Side-chain swaps in a nanobody modelled against a DUF6883 domain protein

The target was a DUF6883 domain-containing protein from Opitutae, possibly a single domain of it: MELPSKENCYVDERKVTDYLLNTSQMPAAAKARFFISCGFTLDEWPELARALKAHGQTQCVVGTTESAYGAKYEIEGPLKCPDSRSPVVRSVWQIDKDELAPRLITAYPVLK

The starting binder was a 117-residue nanobody (VHH): QVQLVESGGGLVQPGGSLRLSCAASRSLFDFFYMGWYRQAPGKERESVASHIFGGRTEYADSVKGRFTISRDNAKNTVYLQMNSLKPEDTAVYYCTTLEMRSDDYSWGQGTQVTVSS

The site comprised the target's helical residues Y19, P27, A30, K31, R33, F34 and S37, strand residues including E74, Y108 and P109, and loop residues including M26 and L111. All three of the nanobody's binding loops, CDR1 to CDR3, reached it. Residues are numbered sequentially along each chain, without an antibody scheme. The structures and effects on binding described here are a prediction model's presumably sensible estimates, and none was measured. Each step altered the best design so far, called the reference, and was compared with it.

Step 1. The swap D30→W in CDR1 was predicted to be very harmful. The aspartate had no stable contact with the target, yet with tryptophan the complex could not be placed reliably. The contacts do not explain this, although a bulky ring might have disturbed the loop.

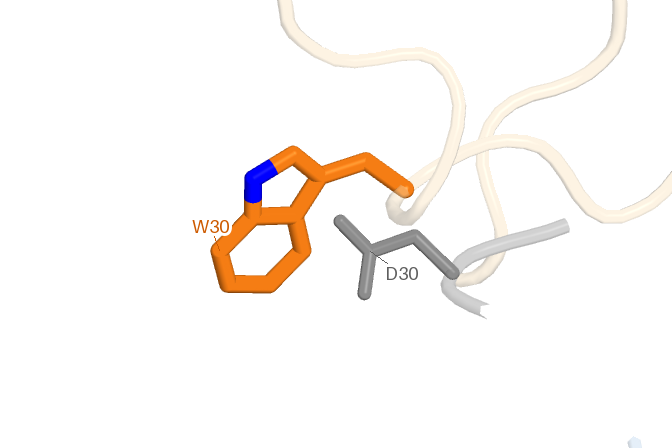
Binder swap D30→W, with the old side chain gray and the new one orange; target residues, blue in the close-ups, are too distant to appear here. Throughout, dashed lines are the polar contacts of just the one model drawn; some don't hold up in repeat predictions, and the text doesn't count them.

Step 2. With D103→N in CDR3, predicted affinity was far lower. The aspartate had rested against target Y19, hydrogen-bonded to it and formed a salt bridge with target K31, whereas the variant had no dependable binding mode. Asparagine is similar in size and can still hydrogen-bond, so the negative charge was probably what mattered.

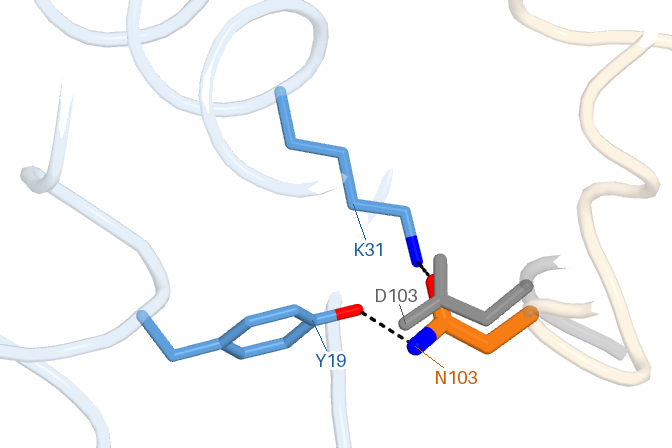
Binder swap D103→N beside target Y19 and K31.

Step 3. Together, F32→P in CDR1 and L98→Q and D103→G in CDR3 scored far below the reference. Binder F32 had lain against target A30, P109 and L111, and binder L98 against target P27 and K31. The swaps removed an aromatic ring, made a hydrophobic position polar and deleted the acid that paired with target K31. Any of these could have left the pose as uncertain as it was.

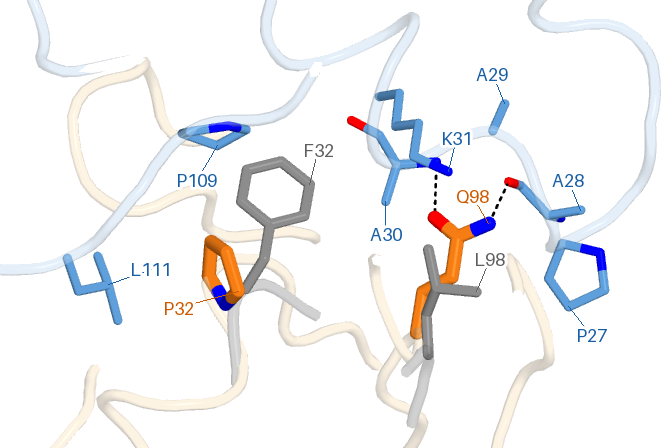
Binder swaps F32→P and L98→Q near target P27, A30, K31, P109 and L111.

Step 4. Combining F32→V in CDR1 with L98→F and R101→V in CDR3 was predicted to be very harmful. Valine offered less surface to target A30, P109 and L111, while phenylalanine added bulk beside target P27 and K31. Binder R101 had formed a salt bridge with target E74, though close to the like charge of target R90. No convincing complex emerged, and the swaps' effects could not be separated.

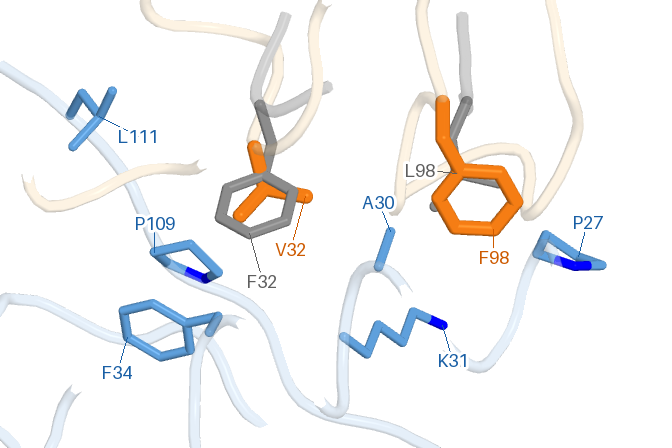
Binder swaps F32→V and L98→F near target P27, A30, K31, F34, P109 and L111.

Step 5. R56→Y in CDR2 was predicted to be harmless, scoring about level with the reference. Neither side chain made lasting contact with the target, which may explain why exchanging a charge for a ring mattered so little. The arginine was kept.

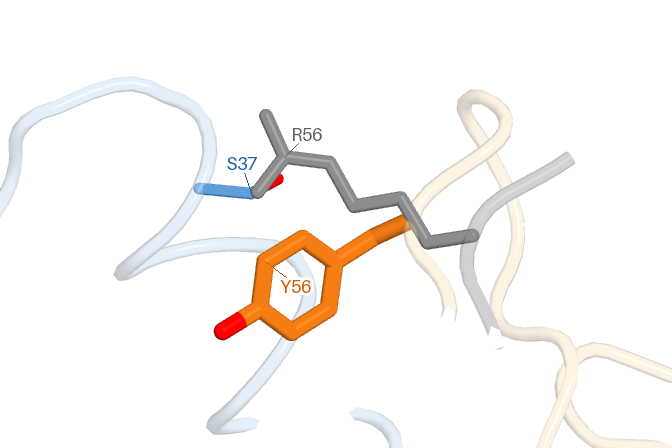
Binder swap R56→Y near target S37.

Step 6. Predicted affinity fell with Y105→W in CDR3. The tyrosine had leaned on target M26 and P27, and the tryptophan variant could not be positioned with confidence. Both residues are aromatic, so the larger ring or the missing hydroxyl may have suited this spot poorly.

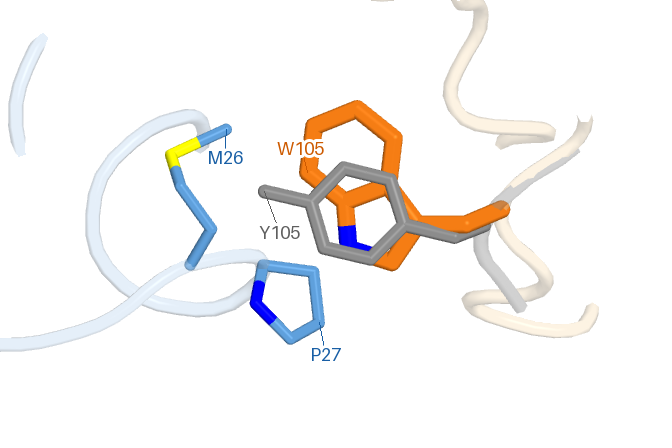
Binder swap Y105→W beside target M26 and P27.

Step 7. The CDR1 swap F29→W scored below the reference. The phenylalanine had only grazed target L111, and so light a contact hardly explains why the variant's pose became unreliable. The ring may also have supported the shape of its own loop.

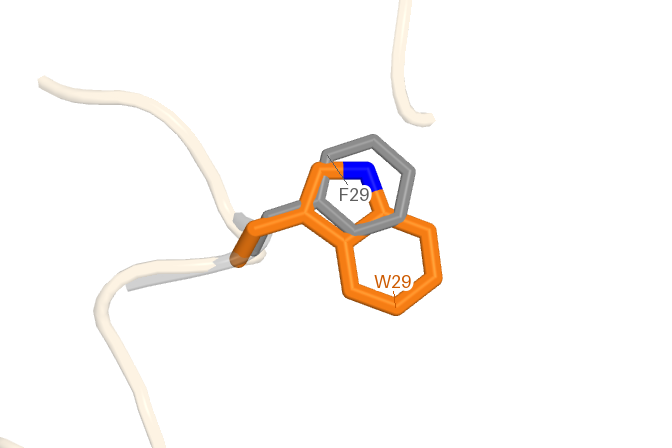
Binder swap F29→W, with the variant overlaid on the earlier pose and no target residue close enough to draw.

Step 8. E58→Y in CDR2, with M100→Y and D103→F in CDR3, gave a much lower predicted affinity. Aromatic rings replaced the acids through which the binder had paired with target R33 and K31. Binder M100 had also packed against target K31 and Y108, with a backbone hydrogen bond to K31. The model found no trustworthy arrangement, plausibly because of the lost salt bridges, though added bulk may have contributed.

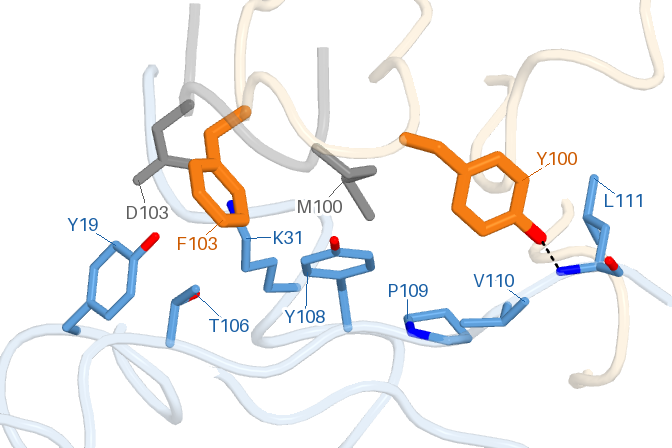
Binder swaps D103→F and M100→Y near target Y19, K31, Y108 and P109.

Step 9. G55→E in CDR2, with M100→P and R101→E in CDR3, was predicted to be very helpful, and this design became the reference. Where glycine had made no regular contact, binder E55 lay against target R33 and formed a salt bridge with it. Binder P100 gave up packing on target K31 but kept the backbone hydrogen bond to it and the contact with target Y108. Reversing the charge at binder position 101 exchanged a salt bridge to target E74 for one to target K72, and an unfavorable neighbor, target R90, for another, E74 itself. In CDR1, F29 settled against target L111 and F32 gained target Y108. This step alone could not apportion the gain among the swaps.

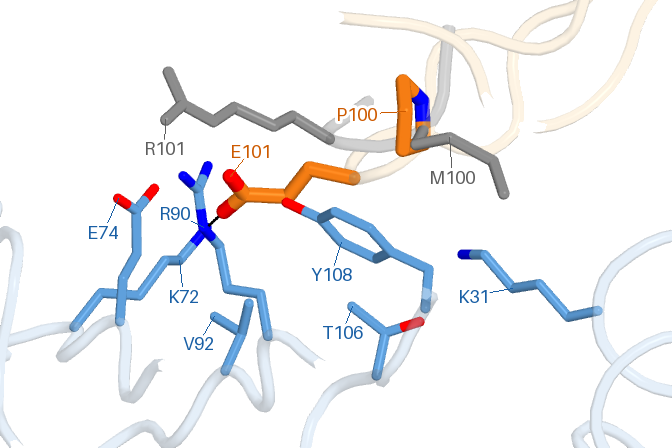
Binder swaps R101→E and M100→P among target K31, K72, E74, R90, V92 and Y108.

Step 10. On its own, L98→Q in CDR3 scored far below the new reference. The leucine now only brushed target A30, yet the glutamine variant had no credible pose. Direct contact explains little here; a hydrophobic side chain may have been needed to support CDR3 or to keep water from the adjacent interface.

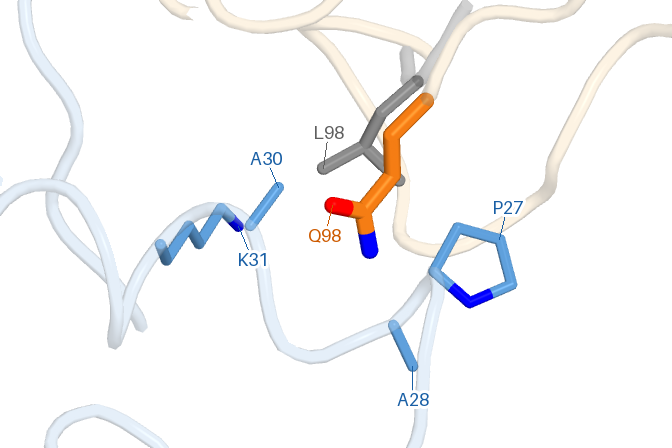
Binder swap L98→Q near target P27, A28, A30 and K31, with the variant overlaid on the earlier pose.

Step 11. Predicted affinity dropped sharply with F31→S in CDR1, G54→V in CDR2 and D103→T in CDR3. Binder F31 had only skimmed target L111, and binder G54 target S37 and R85, but binder D103 had engaged target Y19 and K31 closely. Threonine cannot form a salt bridge, so the uncertain pose was consistent with step 2, although the other swaps may have shared responsibility.

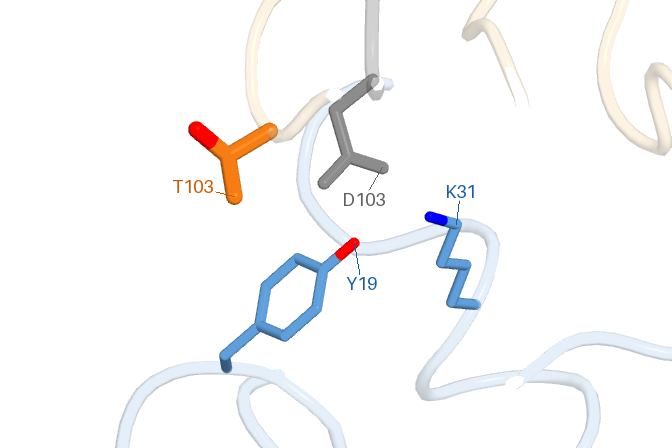
Binder swap D103→T beside target Y19 and K31.

Step 12. S50→Y and G54→Q in CDR2, together with Y105→D in CDR3, were predicted to be very harmful. Larger side chains replaced small residues at the fringe of target R33, S37 and R85, and an acid replaced the ring that had covered target P27. The complex was left unresolved, perhaps through crowding, lost nonpolar contact or both.

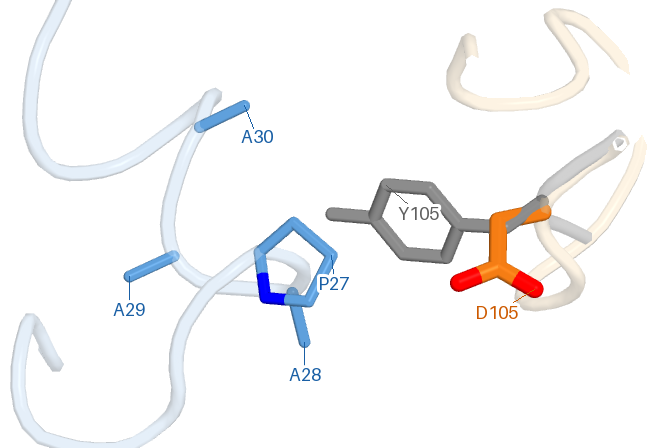
Binder swap Y105→D near target P27, A28, A29 and A30, with the variant overlaid on the earlier pose.

Step 13. The combination of Y33→T in CDR1, F53→S in CDR2 and L98→F in CDR3 scored below the reference. The nanobody adopted a different pose. Binder Y33 and L98 had scarcely reached target A30; now T33 met target P27 and hydrogen-bonded to target K31, while F98 lay against target Y19 and P27. Binder F53 had covered target F34, P109 and L111, whereas S53 touched target Y108 and hydrogen-bonded to the backbone of target P109. The new contacts apparently did not compensate for the original hydrophobic fit.

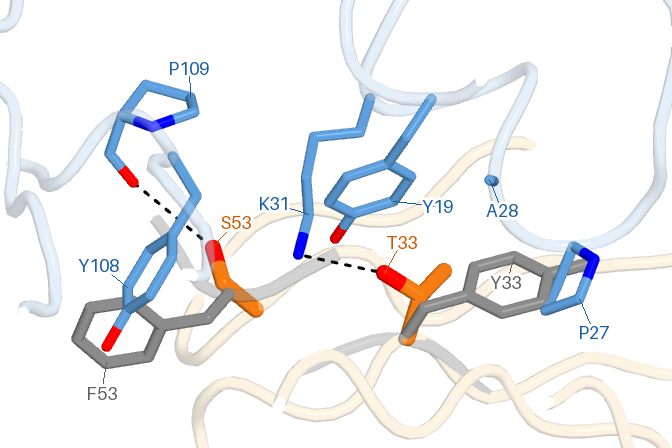
Binder swaps F53→S and Y33→T near target P27, K31, Y108 and P109, with the old binder overlaid on the new pose.

Step 14. P100→M, which restored the starting residue in CDR3, lowered predicted affinity. Methionine kept the backbone hydrogen bond to target K31 and the contact with target Y108, and regained packing on K31. Elsewhere, binder F32 gained target F34 but lost Y108, binder F29 lost target L111, and binder F53 lost target P109. This single swap showed that proline was preferred in this design, possibly because a stiffer CDR3 seated the other loops better.

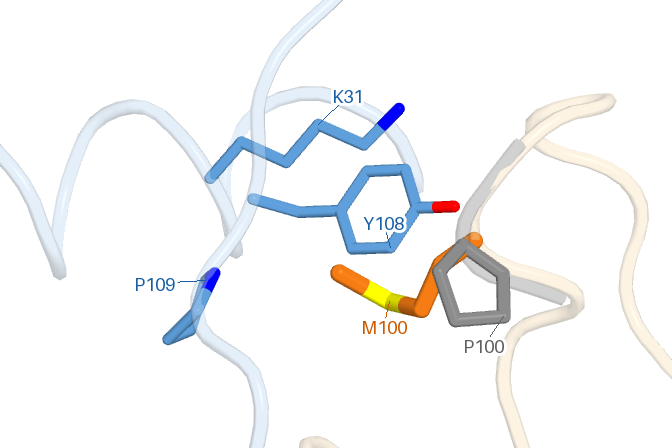
Binder swap P100→M beside target K31, Y108 and P109.

Step 15. F31→W in CDR1, with I52→L and E55→F in CDR2, was predicted to be harmful. Binder position 31 remained marginal to target L111. Leucine kept isoleucine's contacts with target R33 and F34 but lost A30, and binder F55 traded the salt bridge to target R33 for packing on target F34, P87 and P109. Binder L98 gained target K31, and binder E101 hydrogen-bonded to target Y108 but lost its salt bridge to K72. Binder F29 and F53 also left target L111 and P109, respectively, so the losses across the interface seem to have outweighed the gains.

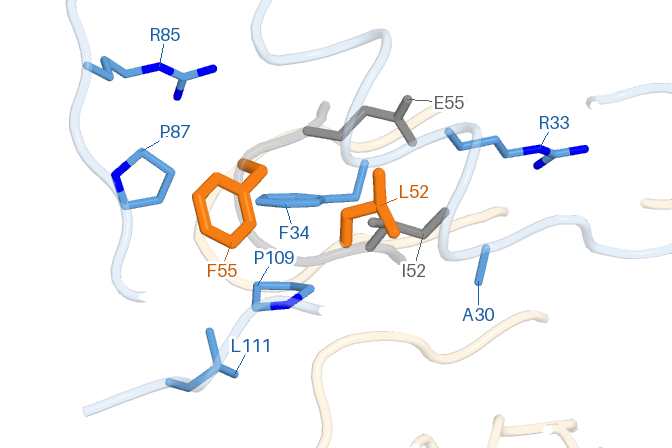
Binder swaps E55→F and I52→L among target A30, R33, F34, P87 and P109.

Step 16. A design carrying F32→Y in CDR1, F53→N in CDR2 and D103→L in CDR3 scored far below the reference. It added a hydroxyl to the ring lying against target A30, K31, Y108 and P109, and offered a polar amide to hydrophobic target F34, P109 and L111. It also removed the acid serving target Y19 and K31. No pose was well supported, and each swap was a plausible cause.

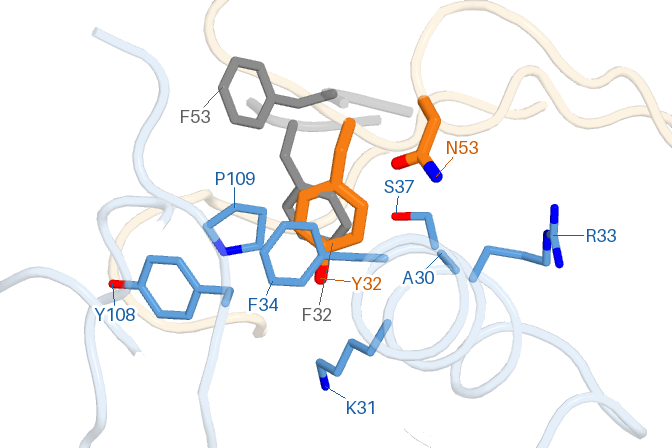
Binder swaps F32→Y and F53→N near target A30, K31, F34, Y108 and P109.

Step 17. With E55→T in CDR2, predicted affinity was higher, and the variant became the reference. The glutamate's packing and salt bridge with target R33 gave way to faint contacts with target R33, F34 and S37. That salt bridge was therefore dispensable. The contacts do not explain the gain, though a short, neutral side chain may cost less to hold in place and shield from water.

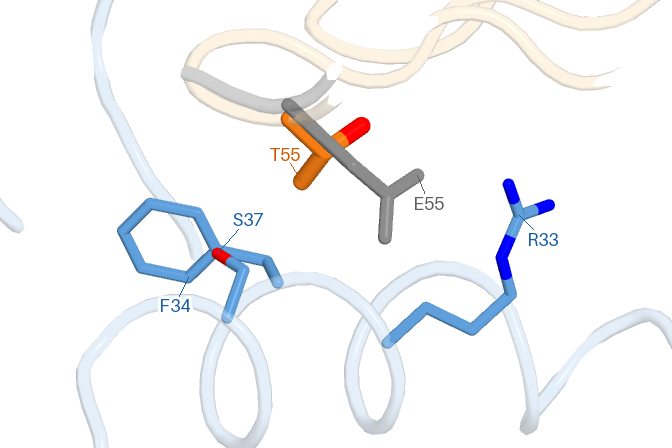
Binder swap E55→T near target R33, F34 and S37.

Step 18. I52→Y and E58→T in CDR2, with P100→L in CDR3, were predicted to be very harmful. A large ring replaced the isoleucine fitted against target A30, R33 and F34, and threonine removed the remaining salt bridge to target R33. Leucine replaced the rigid proline beside target K31 and Y108. The variant had no reliable pose, and no swap could be singled out.

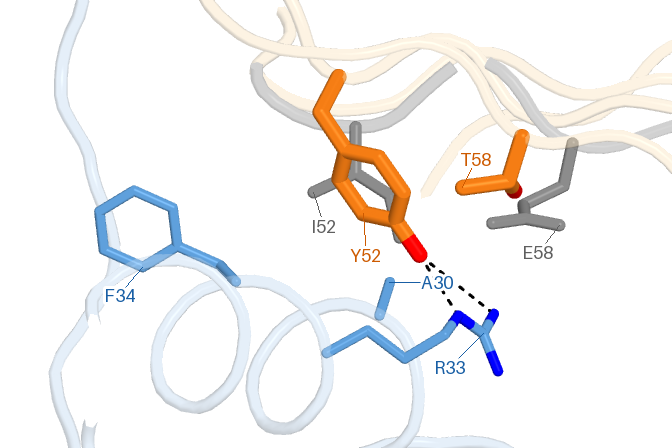
Binder swaps I52→Y and E58→T near target A30, R33 and F34.

The best design overall came from step 17 and carried G55→T, M100→P and R101→E. It scored far above the starting nanobody, with a confidently predicted interface.

Its sequence was: QVQLVESGGGLVQPGGSLRLSCAASRSLFDFFYMGWYRQAPGKERESVASHIFGTRTEYADSVKGRFTISRDNAKNTVYLQMNSLKPEDTAVYYCTTLEPESDDYSWGQGTQVTVSS

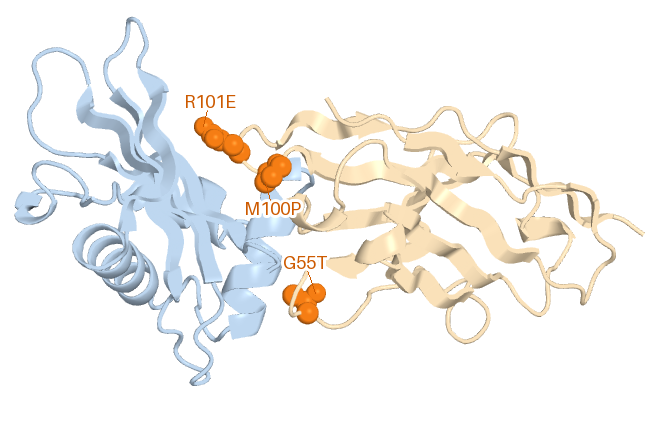
The whole final complex, with the target pale blue, the binder pale orange and the side chains that differ from the start as orange spheres.

The predictions favored a binder that combined hydrophobic packing with well-placed acids. Binder F32 lay against target A30, K31, Y108 and P109, F53 against target P109 and L111, and F29 against target L111. Binder I52 fitted target A30, R33 and F34, while binder L98 and Y105 covered target P27 and binder Y33 met target M26. Among the acids, binder D103, facing target Y19 and K31, had the clearest support, since even asparagine was predicted to be a poor substitute. Binder E58 paired with target R33 and binder E101 with target K72, but neither was tested alone. Proline was preferred to methionine at binder position 100, and threonine to glutamate at 55.

The predictions argued against neutralizing binder D103, placing polar glutamine at binder position 98, or introducing tryptophan at binder positions 29, 30 or 105. Changes to binder F32, I52 and F53 also scored poorly, though only in combinations, so the case for keeping them rests largely on their modelled contacts.